Researcher: This site on bacterial 8-oxo-dGTP diphosphatase mixes aromatic and aliphatic side chains with charged ones, many of them on loops. A binder has to cover the greasy groups without leaving charges stranded away from water.

The target sequence is: MENGKLRICEEFEKLNIPHWIKPTPFLTVDGIVKIFAPEFKGIVLIKRKNPPLGFALPGGFVDYGENVENALKREMKEEINLDVKIEKLLGVYSNPNRDPRMHTASAVFVCSANALPKAGDDAKETFVFKLEDIPFKELVFDHSTILKDFISMI

The starting design, a helical minibinder of 89 residues, is: GLEELEKEIKKKVEKVAEKYKGKDRKKSRDEIAKVLKKFLEENAEKYTFVELMQIIIDVLEAVLGGDIPLYATVFNIVLLYAVKIFYGH

A model of the two together, with the target as the first chain:
Amino acid sequence: MENGKLRICEEFEKLNIPHWIKPTPFLTVDGIVKIFAPEFKGIVLIKRKNPPLGFALPGGFVDYGENVENALKREMKEEINLDVKIEKLLGVYSNPNRDPRMHTASAVFVCSANALPKAGDDAKETFVFKLEDIPFKELVFDHSTILKDFISMI
Amino acid sequence: GLEELEKEIKKKVEKVAEKYKGKDRKKSRDEIAKVLKKFLEENAEKYTFVELMQIIIDVLEAVLGGDIPLYATVFNIVLLYAVKIFYGH
């Protein structure tokens, strides 16, 4: 029994999709948002209210017609109510199993902001963690791998 | 039921598709997607992801089956929206 895996994958397979529509992973973005107020305070994580439960980087799906940078800025405003400055693309994380809900790939950006985060309309709780305090065992998706990569580069 | 729901949404999609037929392809795409997003919003508490998405597929096949690029684009927009409603943030 596999199970917290992919209710969407199983349901997607039940659809009679025309064969000429080729499946692709959904594109997402995530932000490693560094908070300065005025000195470095840490990075932002959110506490998810829907499965998978745990801590995650703020982020979301890229909409049709939207580039990844604008999606990242939109999601940071929506999820943590910050106008972020993008500093660099950390990488694209594309393991087919990284997201238990469906096949996704994430473009992950390193960002900064000069204000503390506030939860968006979704009532998601936001937290600023010092790097040494990151709760790696409570991170969902592949976000522990992402943050380890980030830390290894600084 | 589902059969009546499908007939109702098909009429709405046909009306929008006919309004923009042969004219503004981006407007046609966006307006058809808007109708289908509203359909998802209105019915998501009563019906499953598979039930609603299969209706949408059948309607798109019936109305846009001869226009593969428009069908594929509208399908992708609406699929992501359904994923957000049923499984998203």
């Amino acid at each position: 029994m596999e199970n917290g895996k992919l209710r969407i994958c199983e349901e997607f397979e039940k659809l009679n999709i025309p064969h000429w529509i080729k499946p692709t992973p959904f594109l997402t973005v995530d932000g490693i948002v560094k908070i300065f107020a005025p000195e470095f305070k840490g990075i932002v994580l959110i506490k998810r209210k829907n499965p998978p439960l745990g801590f995650a980087l703020p982020g979301g799906f890229v909409d049709y017609g939207e580039n990844v940078e604008n999606a990242l800025k939109r999601e940071m405003k929506e999820e943590i109510n910050l106008d972020v400055k993008i500093e660099k693309l950390l990488g694209v994380y594309s393991n087919p199993n990284r997201d238990p809900r469906m096949h996704t790939a994430s473009a992950v950006f390193v960002c900064s902001a000069n204000a503390l985060p506030k939860a968006g309309d979704d009532a998601k709780e936001t937290f600023v963690f010092k790097l040494e305090d990151i709760p790696f065992k409570e991170l969902v998706f592949d976000h522990s791998t992402i943050l380890k990569d980030f830390i290894s580069m600084i | 039921g589902l059969e009546e729901l499908e007939k109702e949404i098909k009429k709405k999609v046909e009306k929008v598709a006919e309004k923009y037929k042969g004219k503004d392809r981006k407007k046609s795409r966006d307006e058809i997607a808007k109708v289908l997003k509203k359909f998802l919003e209105e019915n998501a508490e009563k019906y499953t992801f598979v039930e609603l998405m299969q209706i949408i597929i059948d309607v798109l096949e019936a109305v846009l089956g001869g226009d593969i690029p428009l069908y594929a684009t509208v399908f992708n927009i609406v699929l992501l929206y359904a994923v957000k409603i049923f499984y998203g943030h």

Modeller: All the structures and binding effects here come from computation, and none is a laboratory measurement. Each step edits the current lead and is compared with it.

Researcher: What does glutamate in place of the binder's Tyr71, in helix 4, do?

Modeller: Computed binding is about unchanged. Tyrosine lies against the target's Pro18 and Trp20, whereas glutamate keeps only Trp20. The binder's Ile57 picks up Pro18, which may compensate. Tyr71 stays.

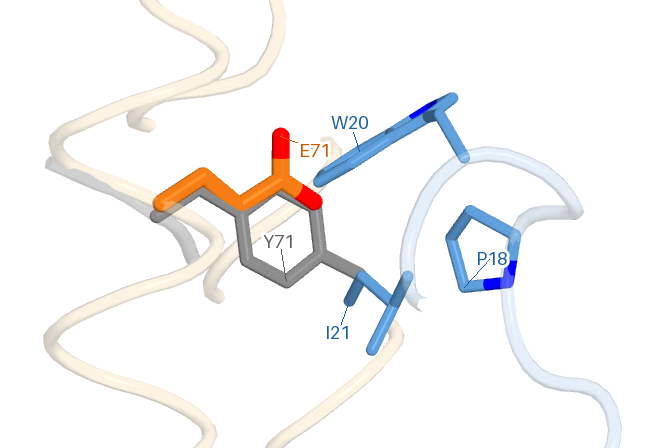
Glutamate in place of Tyr71 near target Pro18, Trp20 and Ile21, with the old side chain gray, the new one orange and target residues blue. The close-ups each come from a single predicted structure, whose polar contacts are dashed; some don't hold up in repeat predictions, and the text doesn't count them.

Researcher: And tyrosine in place of Glu61, in helix 3?

Modeller: The modelled interaction holds level. Glutamate only grazes the target's Pro18. Tyrosine rests on target Trp20, but the binder's Ile57 loses target Asn16, so gain and loss may cancel. The edit is dropped.

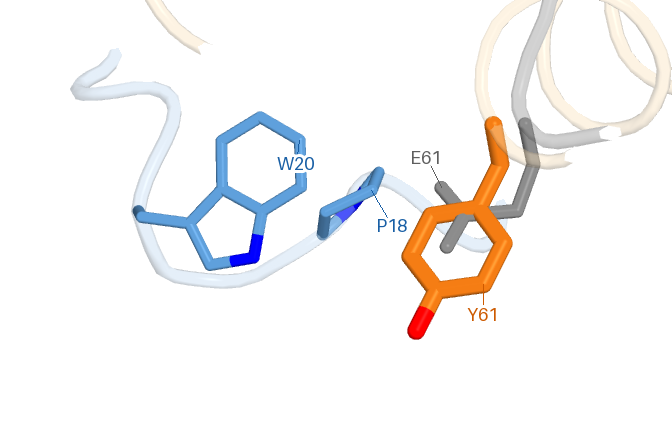
Tyrosine in place of Glu61, with target Pro18 and Trp20.

Researcher: What about serine in place of Val83 and phenylalanine in place of Tyr87, both in helix 4?

Modeller: The pair is computed to be unfavorable and is discarded. Valine sits against the target's Phe26 and Met102, and tyrosine hydrogen-bonds to target Glu11. Serine offers less nonpolar surface and phenylalanine lacks the hydroxyl, so either could matter, but the variant has no reliable placement to inspect.

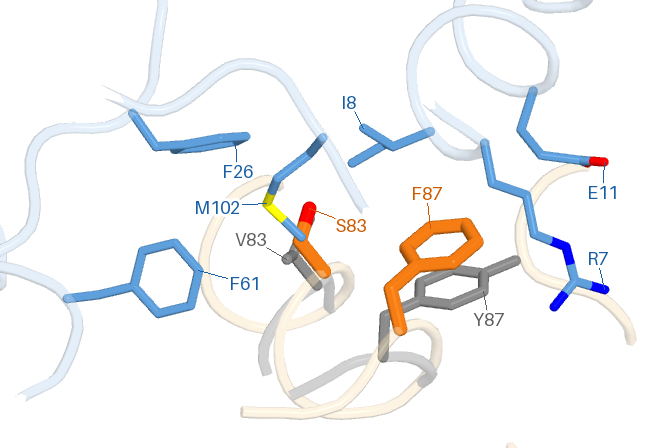
Serine in place of Val83 and phenylalanine in place of Tyr87, with target Ile8, Glu11, Phe26 and Met102.

Researcher: How does leucine in place of Met53, in helix 3, fare?

Modeller: It performs about equally in silico. Both side chains meet the target's Leu15, which seems to accept either nonpolar partner. The current lead keeps methionine.

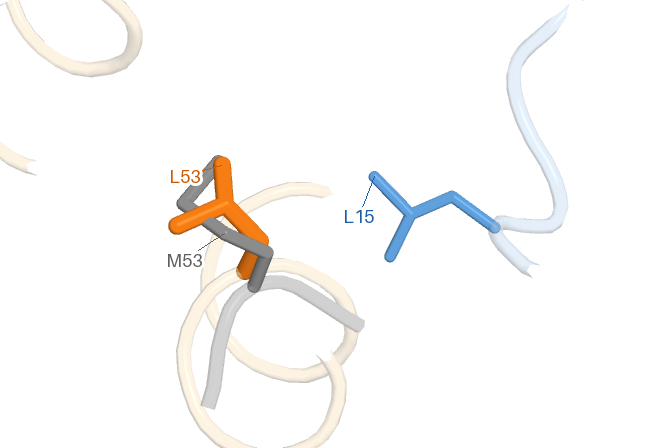
Leucine in place of Met53, beside target Leu15.

Researcher: Suppose we put arginine in place of Ile68, in helix 4.

Modeller: That is predicted to strengthen binding greatly, and the variant becomes the current lead. Both residues contact the target's Trp20, but arginine can lay a long chain and a positive charge over the indole ring. Such a cation–π interaction is a plausible explanation, though only an inference. Elsewhere, the binder's Arg29 gains a hydrogen bond to target Tyr64 and its Val50 reaches target Leu15, while its Lys84 comes near the like charge of target Arg74.

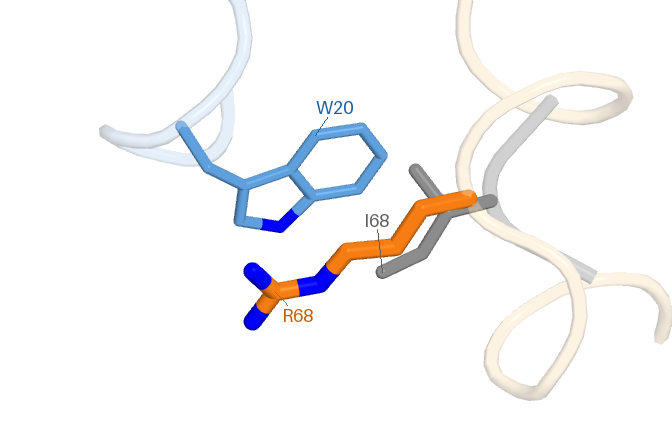
Arginine in place of Ile68, beside target Trp20.

Researcher: What follows from proline in place of Asn76 with tyrosine in place of Leu80, both in helix 4?

Modeller: Computed binding goes down, so neither is kept. Asparagine brushes the target's Ile21, while proline finds no lasting partner and tends to disrupt helices. Leucine bridges target Phe26 and Phe61. Tyrosine gives up Phe61, though it hydrogen-bonds to the backbone of target Leu27. The binder also loses its Val50 contact with target Leu15 and its Thr73 contact with target Tyr64. The effects of the two edits cannot be separated.

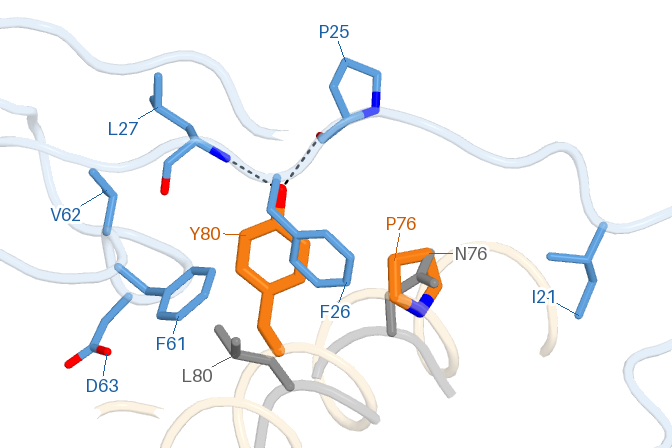
Proline in place of Asn76 and tyrosine in place of Leu80, with target Ile21, Phe26, Leu27 and Phe61.

Researcher: In the same helix, what about phenylalanine in place of Tyr71 and lysine in place of Asn76?

Modeller: This variant outperforms the current lead in silico and replaces it. Phenylalanine covers the target's Pro18, Trp20 and Ile21, just as tyrosine does in the Arg68 design. Lysine only skims target Ile21 and Lys22, and the binder's Val50 loses target Leu15. These contacts don't explain the gain, and neither edit can take the credit alone.

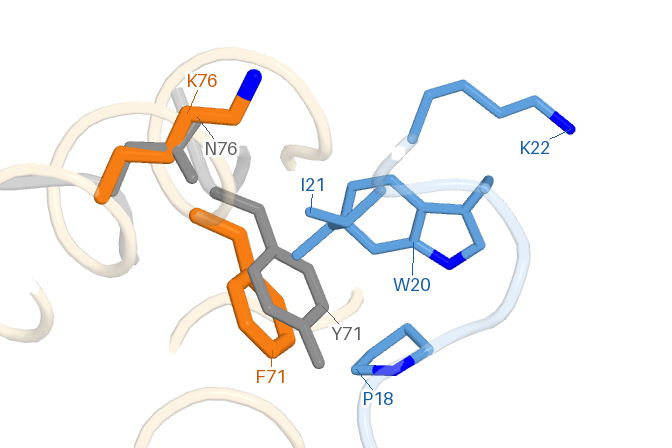
Phenylalanine in place of Tyr71 and lysine in place of Asn76, with target Pro18, Trp20, Ile21 and Lys22.

Researcher: And asparagine in place of Leu79, also in helix 4?

Modeller: Predicted binding hardly moves. Leucine sits against the target's Phe12 and Phe26, and polar asparagine makes only faint contact with them. Losing nonpolar packing usually costs something, so the tolerance is unexplained. Leu79 remains.

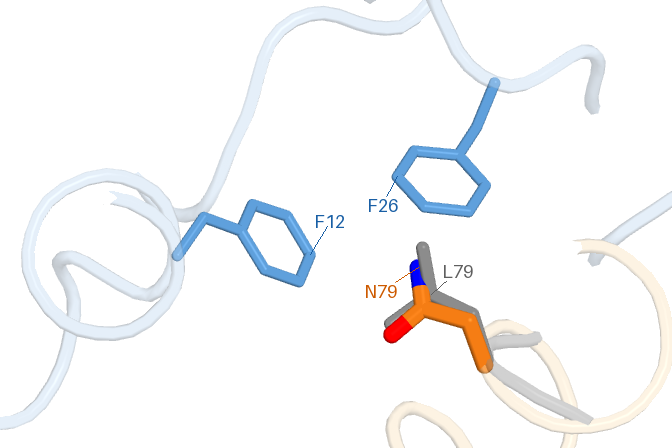
Asparagine in place of Leu79, with target Phe12 and Phe26.

Researcher: What happens with phenylalanine in place of Ile57, in helix 3, and tyrosine in place of Ala72, in helix 4?

Modeller: The modelled interaction gets much weaker, and both edits are dropped. Isoleucine fits along the target's Leu15, Asn16 and Ile17, and alanine lightly touches target Trp20 and Ile21. One or both rings may crowd that loop, but the variant's position is too uncertain to tell.

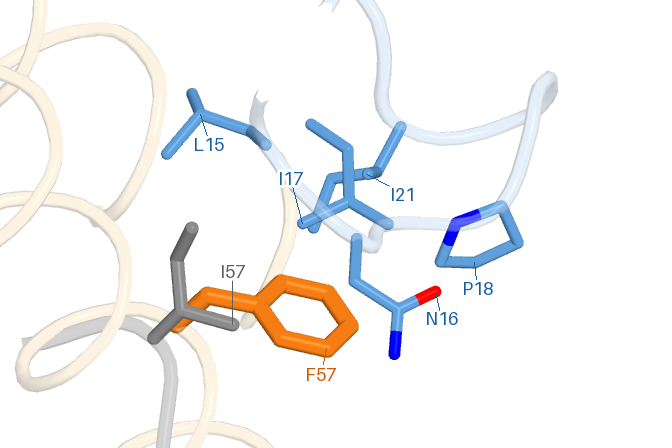
Phenylalanine in place of Ile57, with target Leu15, Asn16 and Ile17.

Researcher: What does serine in place of Arg68, in helix 4, do?

Modeller: It is computed to be strongly unfavorable, so arginine stays. Short, uncharged serine scarcely reaches the target's Trp20, and the binder's Phe71 loses that ring too. The binder's Ala72 now meets Trp20 and its Gly66 backbone hydrogen-bonds to it, apparently without making up the loss.

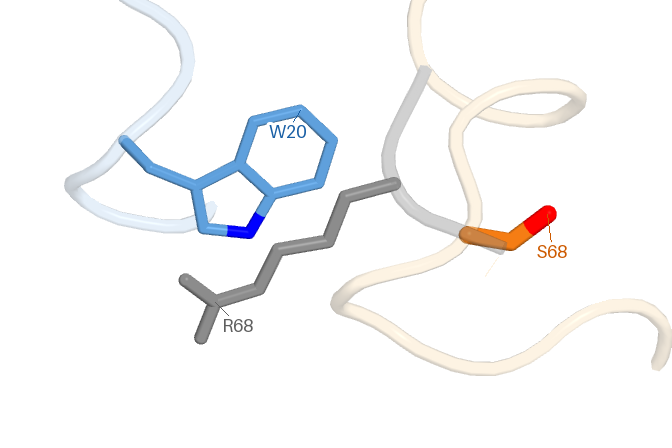
Serine in place of Arg68, beside target Trp20.

Researcher: And proline in place of Arg68?

Modeller: Proline underperforms in silico and is set aside. It still lies on the target's Trp20, and the binder's Tyr87 backbone gains a hydrogen bond to target Arg101. Isoleucine also touches Trp20, so contact alone seems insufficient. Arginine's reach or charge probably supplies the rest.

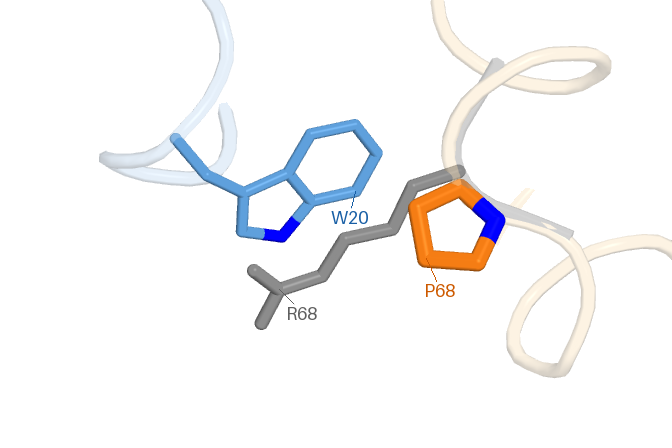
Proline in place of Arg68, beside target Trp20.

Researcher: How about arginine in place of Leu80, in helix 4?

Modeller: Computed binding goes down sharply, and leucine is retained. Arginine keeps the target's Phe26 but loses target Phe61, as does the binder's Lys84. New contacts from binder Val50 to target Leu15 and binder His89 to target Gly60 don't compensate. Tyrosine at this position also misses Phe61, which suggests that the space between the rings suits a compact nonpolar group.

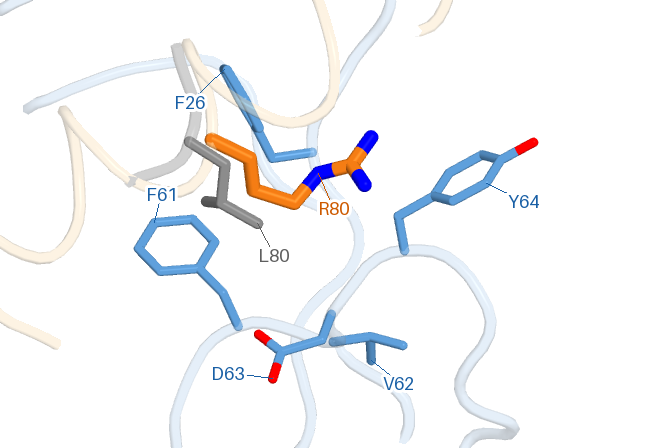
Arginine in place of Leu80, with target Phe26 and Phe61.

Researcher: At the binder's C-terminal loop, what does aspartate in place of His89 do?

Modeller: The predicted effect is roughly neutral, so it isn't adopted. In the current lead, the histidine's backbone hydrogen-bonds to the target's Arg48 and Arg101. Aspartate instead forms a salt bridge with Arg48 and hydrogen bonds with target Asn50 and the backbone of target Lys49 and Asn50. The binder's Gly88 backbone also bonds to Asn50. Losing Arg101 and stripping water from these polar groups may offset the gains.

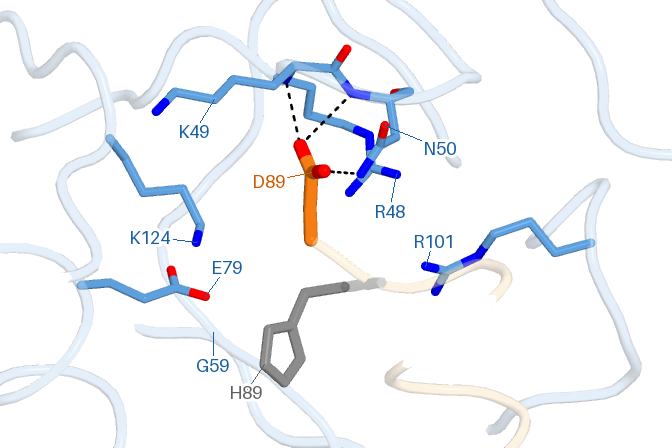
Aspartate in place of His89, with target Arg48, Lys49, Asn50 and Arg101.

Researcher: And threonine in place of His89?

Modeller: The modelled interaction gets stronger, making this the current lead. Threonine preserves the backbone bonds to the target's Arg48 and Arg101, rests against target Phe61 and hydrogen-bonds to target Lys124. Having both a methyl and a hydroxyl probably suits this mixed patch. Elsewhere, binder Val50 regains target Leu15, and binder Val83 loses a contact with Phe61.

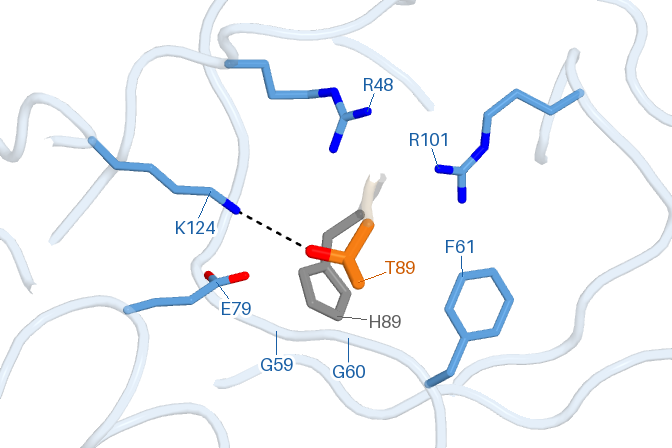
Threonine in place of His89, with target Arg48, Phe61, Arg101 and Lys124.

Researcher: What about tyrosine in place of Arg29, in helix 2, with asparagine in place of Phe49, in helix 3?

Modeller: Together they are predicted to weaken binding greatly, and neither carries forward. Tyrosine meets the target's Tyr64, as arginine does. Phenylalanine covers target Glu11 and Phe12, which asparagine hardly reaches. Binder Tyr87 gains Glu11 and binder Val83 regains target Phe61, to no avail. The missing ring is a possible cause, but so is the missing arginine.

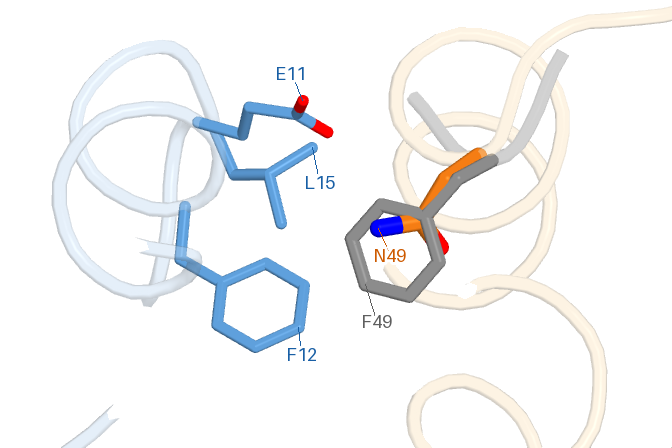
Asparagine in place of Phe49, with target Glu11, Phe12 and Leu15.

Researcher: Suppose we put tyrosine in place of Phe71, in helix 4, and histidine in place of the terminal Thr89.

Modeller: That combination underperforms in silico and is dropped. Either ring at position 71 covers the target's Pro18, Trp20 and Ile21. Histidine lies against target Gly60 and loses threonine's contacts with target Arg48, Phe61, Arg101 and Lys124, although binder Phe49, Val83 and Tyr87 gain contacts. This fits threonine's earlier advantage as a single edit, but tyrosine may contribute too.

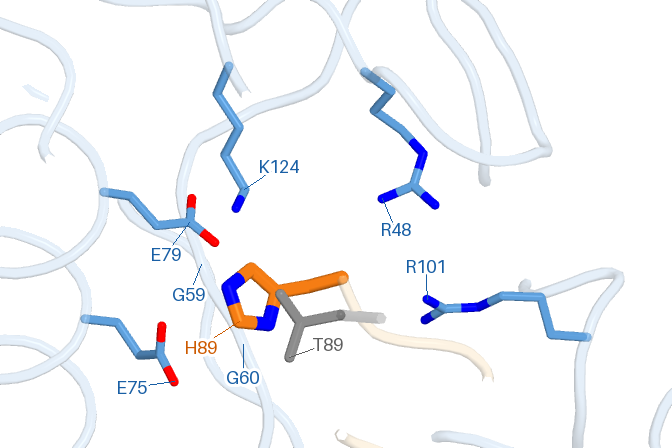
Histidine in place of Thr89, with target Arg48, Gly60, Arg101 and Lys124.

Researcher: What comes of phenylalanine in place of Leu80 and tryptophan in place of Lys84, both in helix 4?

Modeller: Computed binding goes down steeply, so both are discarded. Leucine spans the target's Phe26 and Phe61, while lysine lies along Phe61 and forms a salt bridge with target Asp63. The edits add bulk and remove that charge. Either could be responsible, and no trustworthy arrangement of the complex emerges.

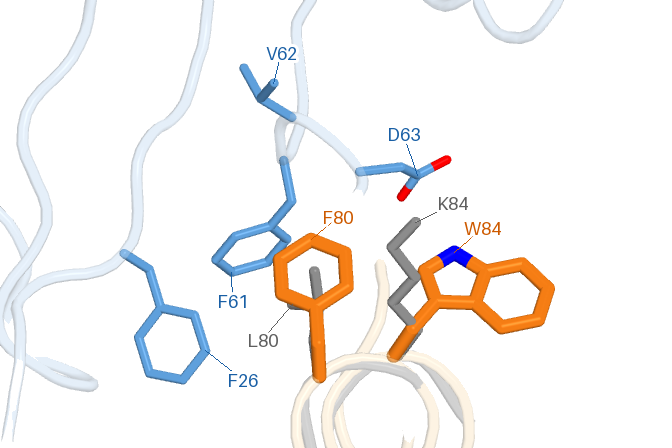
Phenylalanine in place of Leu80 and tryptophan in place of Lys84, laid onto the earlier design's pose, with target Phe26, Phe61 and Asp63.

Researcher: And arginine in place of Lys84?

Modeller: The modelled interaction is about as strong as before, and lysine stays. Arginine keeps the salt bridge to the target's Asp63 and remains near the like charge of target Arg74. It loses target Phe61, and the binder's Thr89 loses its backbone bond to target Arg101. Either positive side chain seems adequate.

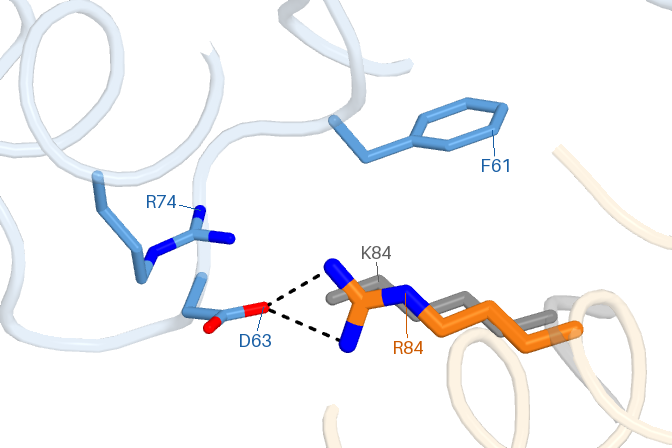
Arginine in place of Lys84, with target Phe61, Asp63 and Arg74.

Researcher: Which design comes out best overall?

Modeller: The one carrying Arg68, Phe71, Lys76 and Thr89. It far outperforms the starting design in silico, and its interface is predicted with confidence.

Its sequence is: GLEELEKEIKKKVEKVAEKYKGKDRKKSRDEIAKVLKKFLEENAEKYTFVELMQIIIDVLEAVLGGDRPLFATVFKIVLLYAVKIFYGT

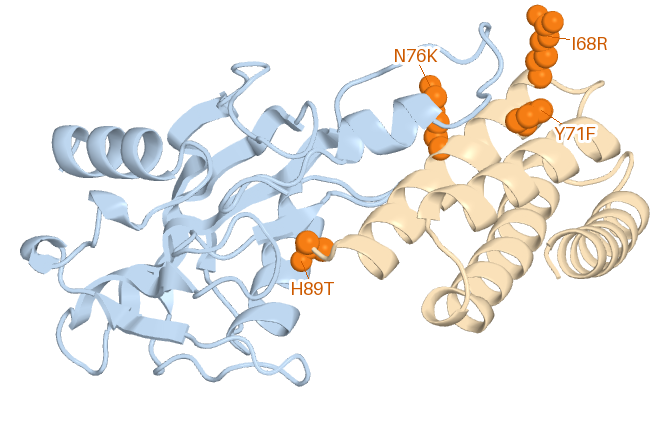
The final complex, with the target pale blue, the binder pale orange and the side chains that differ from the start as orange spheres.

Researcher: So what does this target want from a binder?

Modeller: The predictions favor arginine at binder position 68 against the target's Trp20, compact nonpolar leucine at 80 between target Phe26 and Phe61, and threonine at 89, reaching target Phe61 and Lys124 while its backbone holds target Arg48 and Arg101. At 84, either lysine or arginine pairs with target Asp63. Phe71 and Lys76 are favored as a pair. The binder's Phe49, Ile57 and Val83 supply nonpolar packing that looks worth preserving, though they change only alongside other edits. Binder positions 53, 61 and 79 tolerate the substitutions tried.

The predictions argue against shorter, uncharged residues at 68 and arginine at 80. Less certainly, because the evidence comes from paired edits, they discourage aromatic rings at 57, 72, 80 and 84, and proline at 76. Extra polar contacts alone, as with aspartate at 89, need not raise computed binding.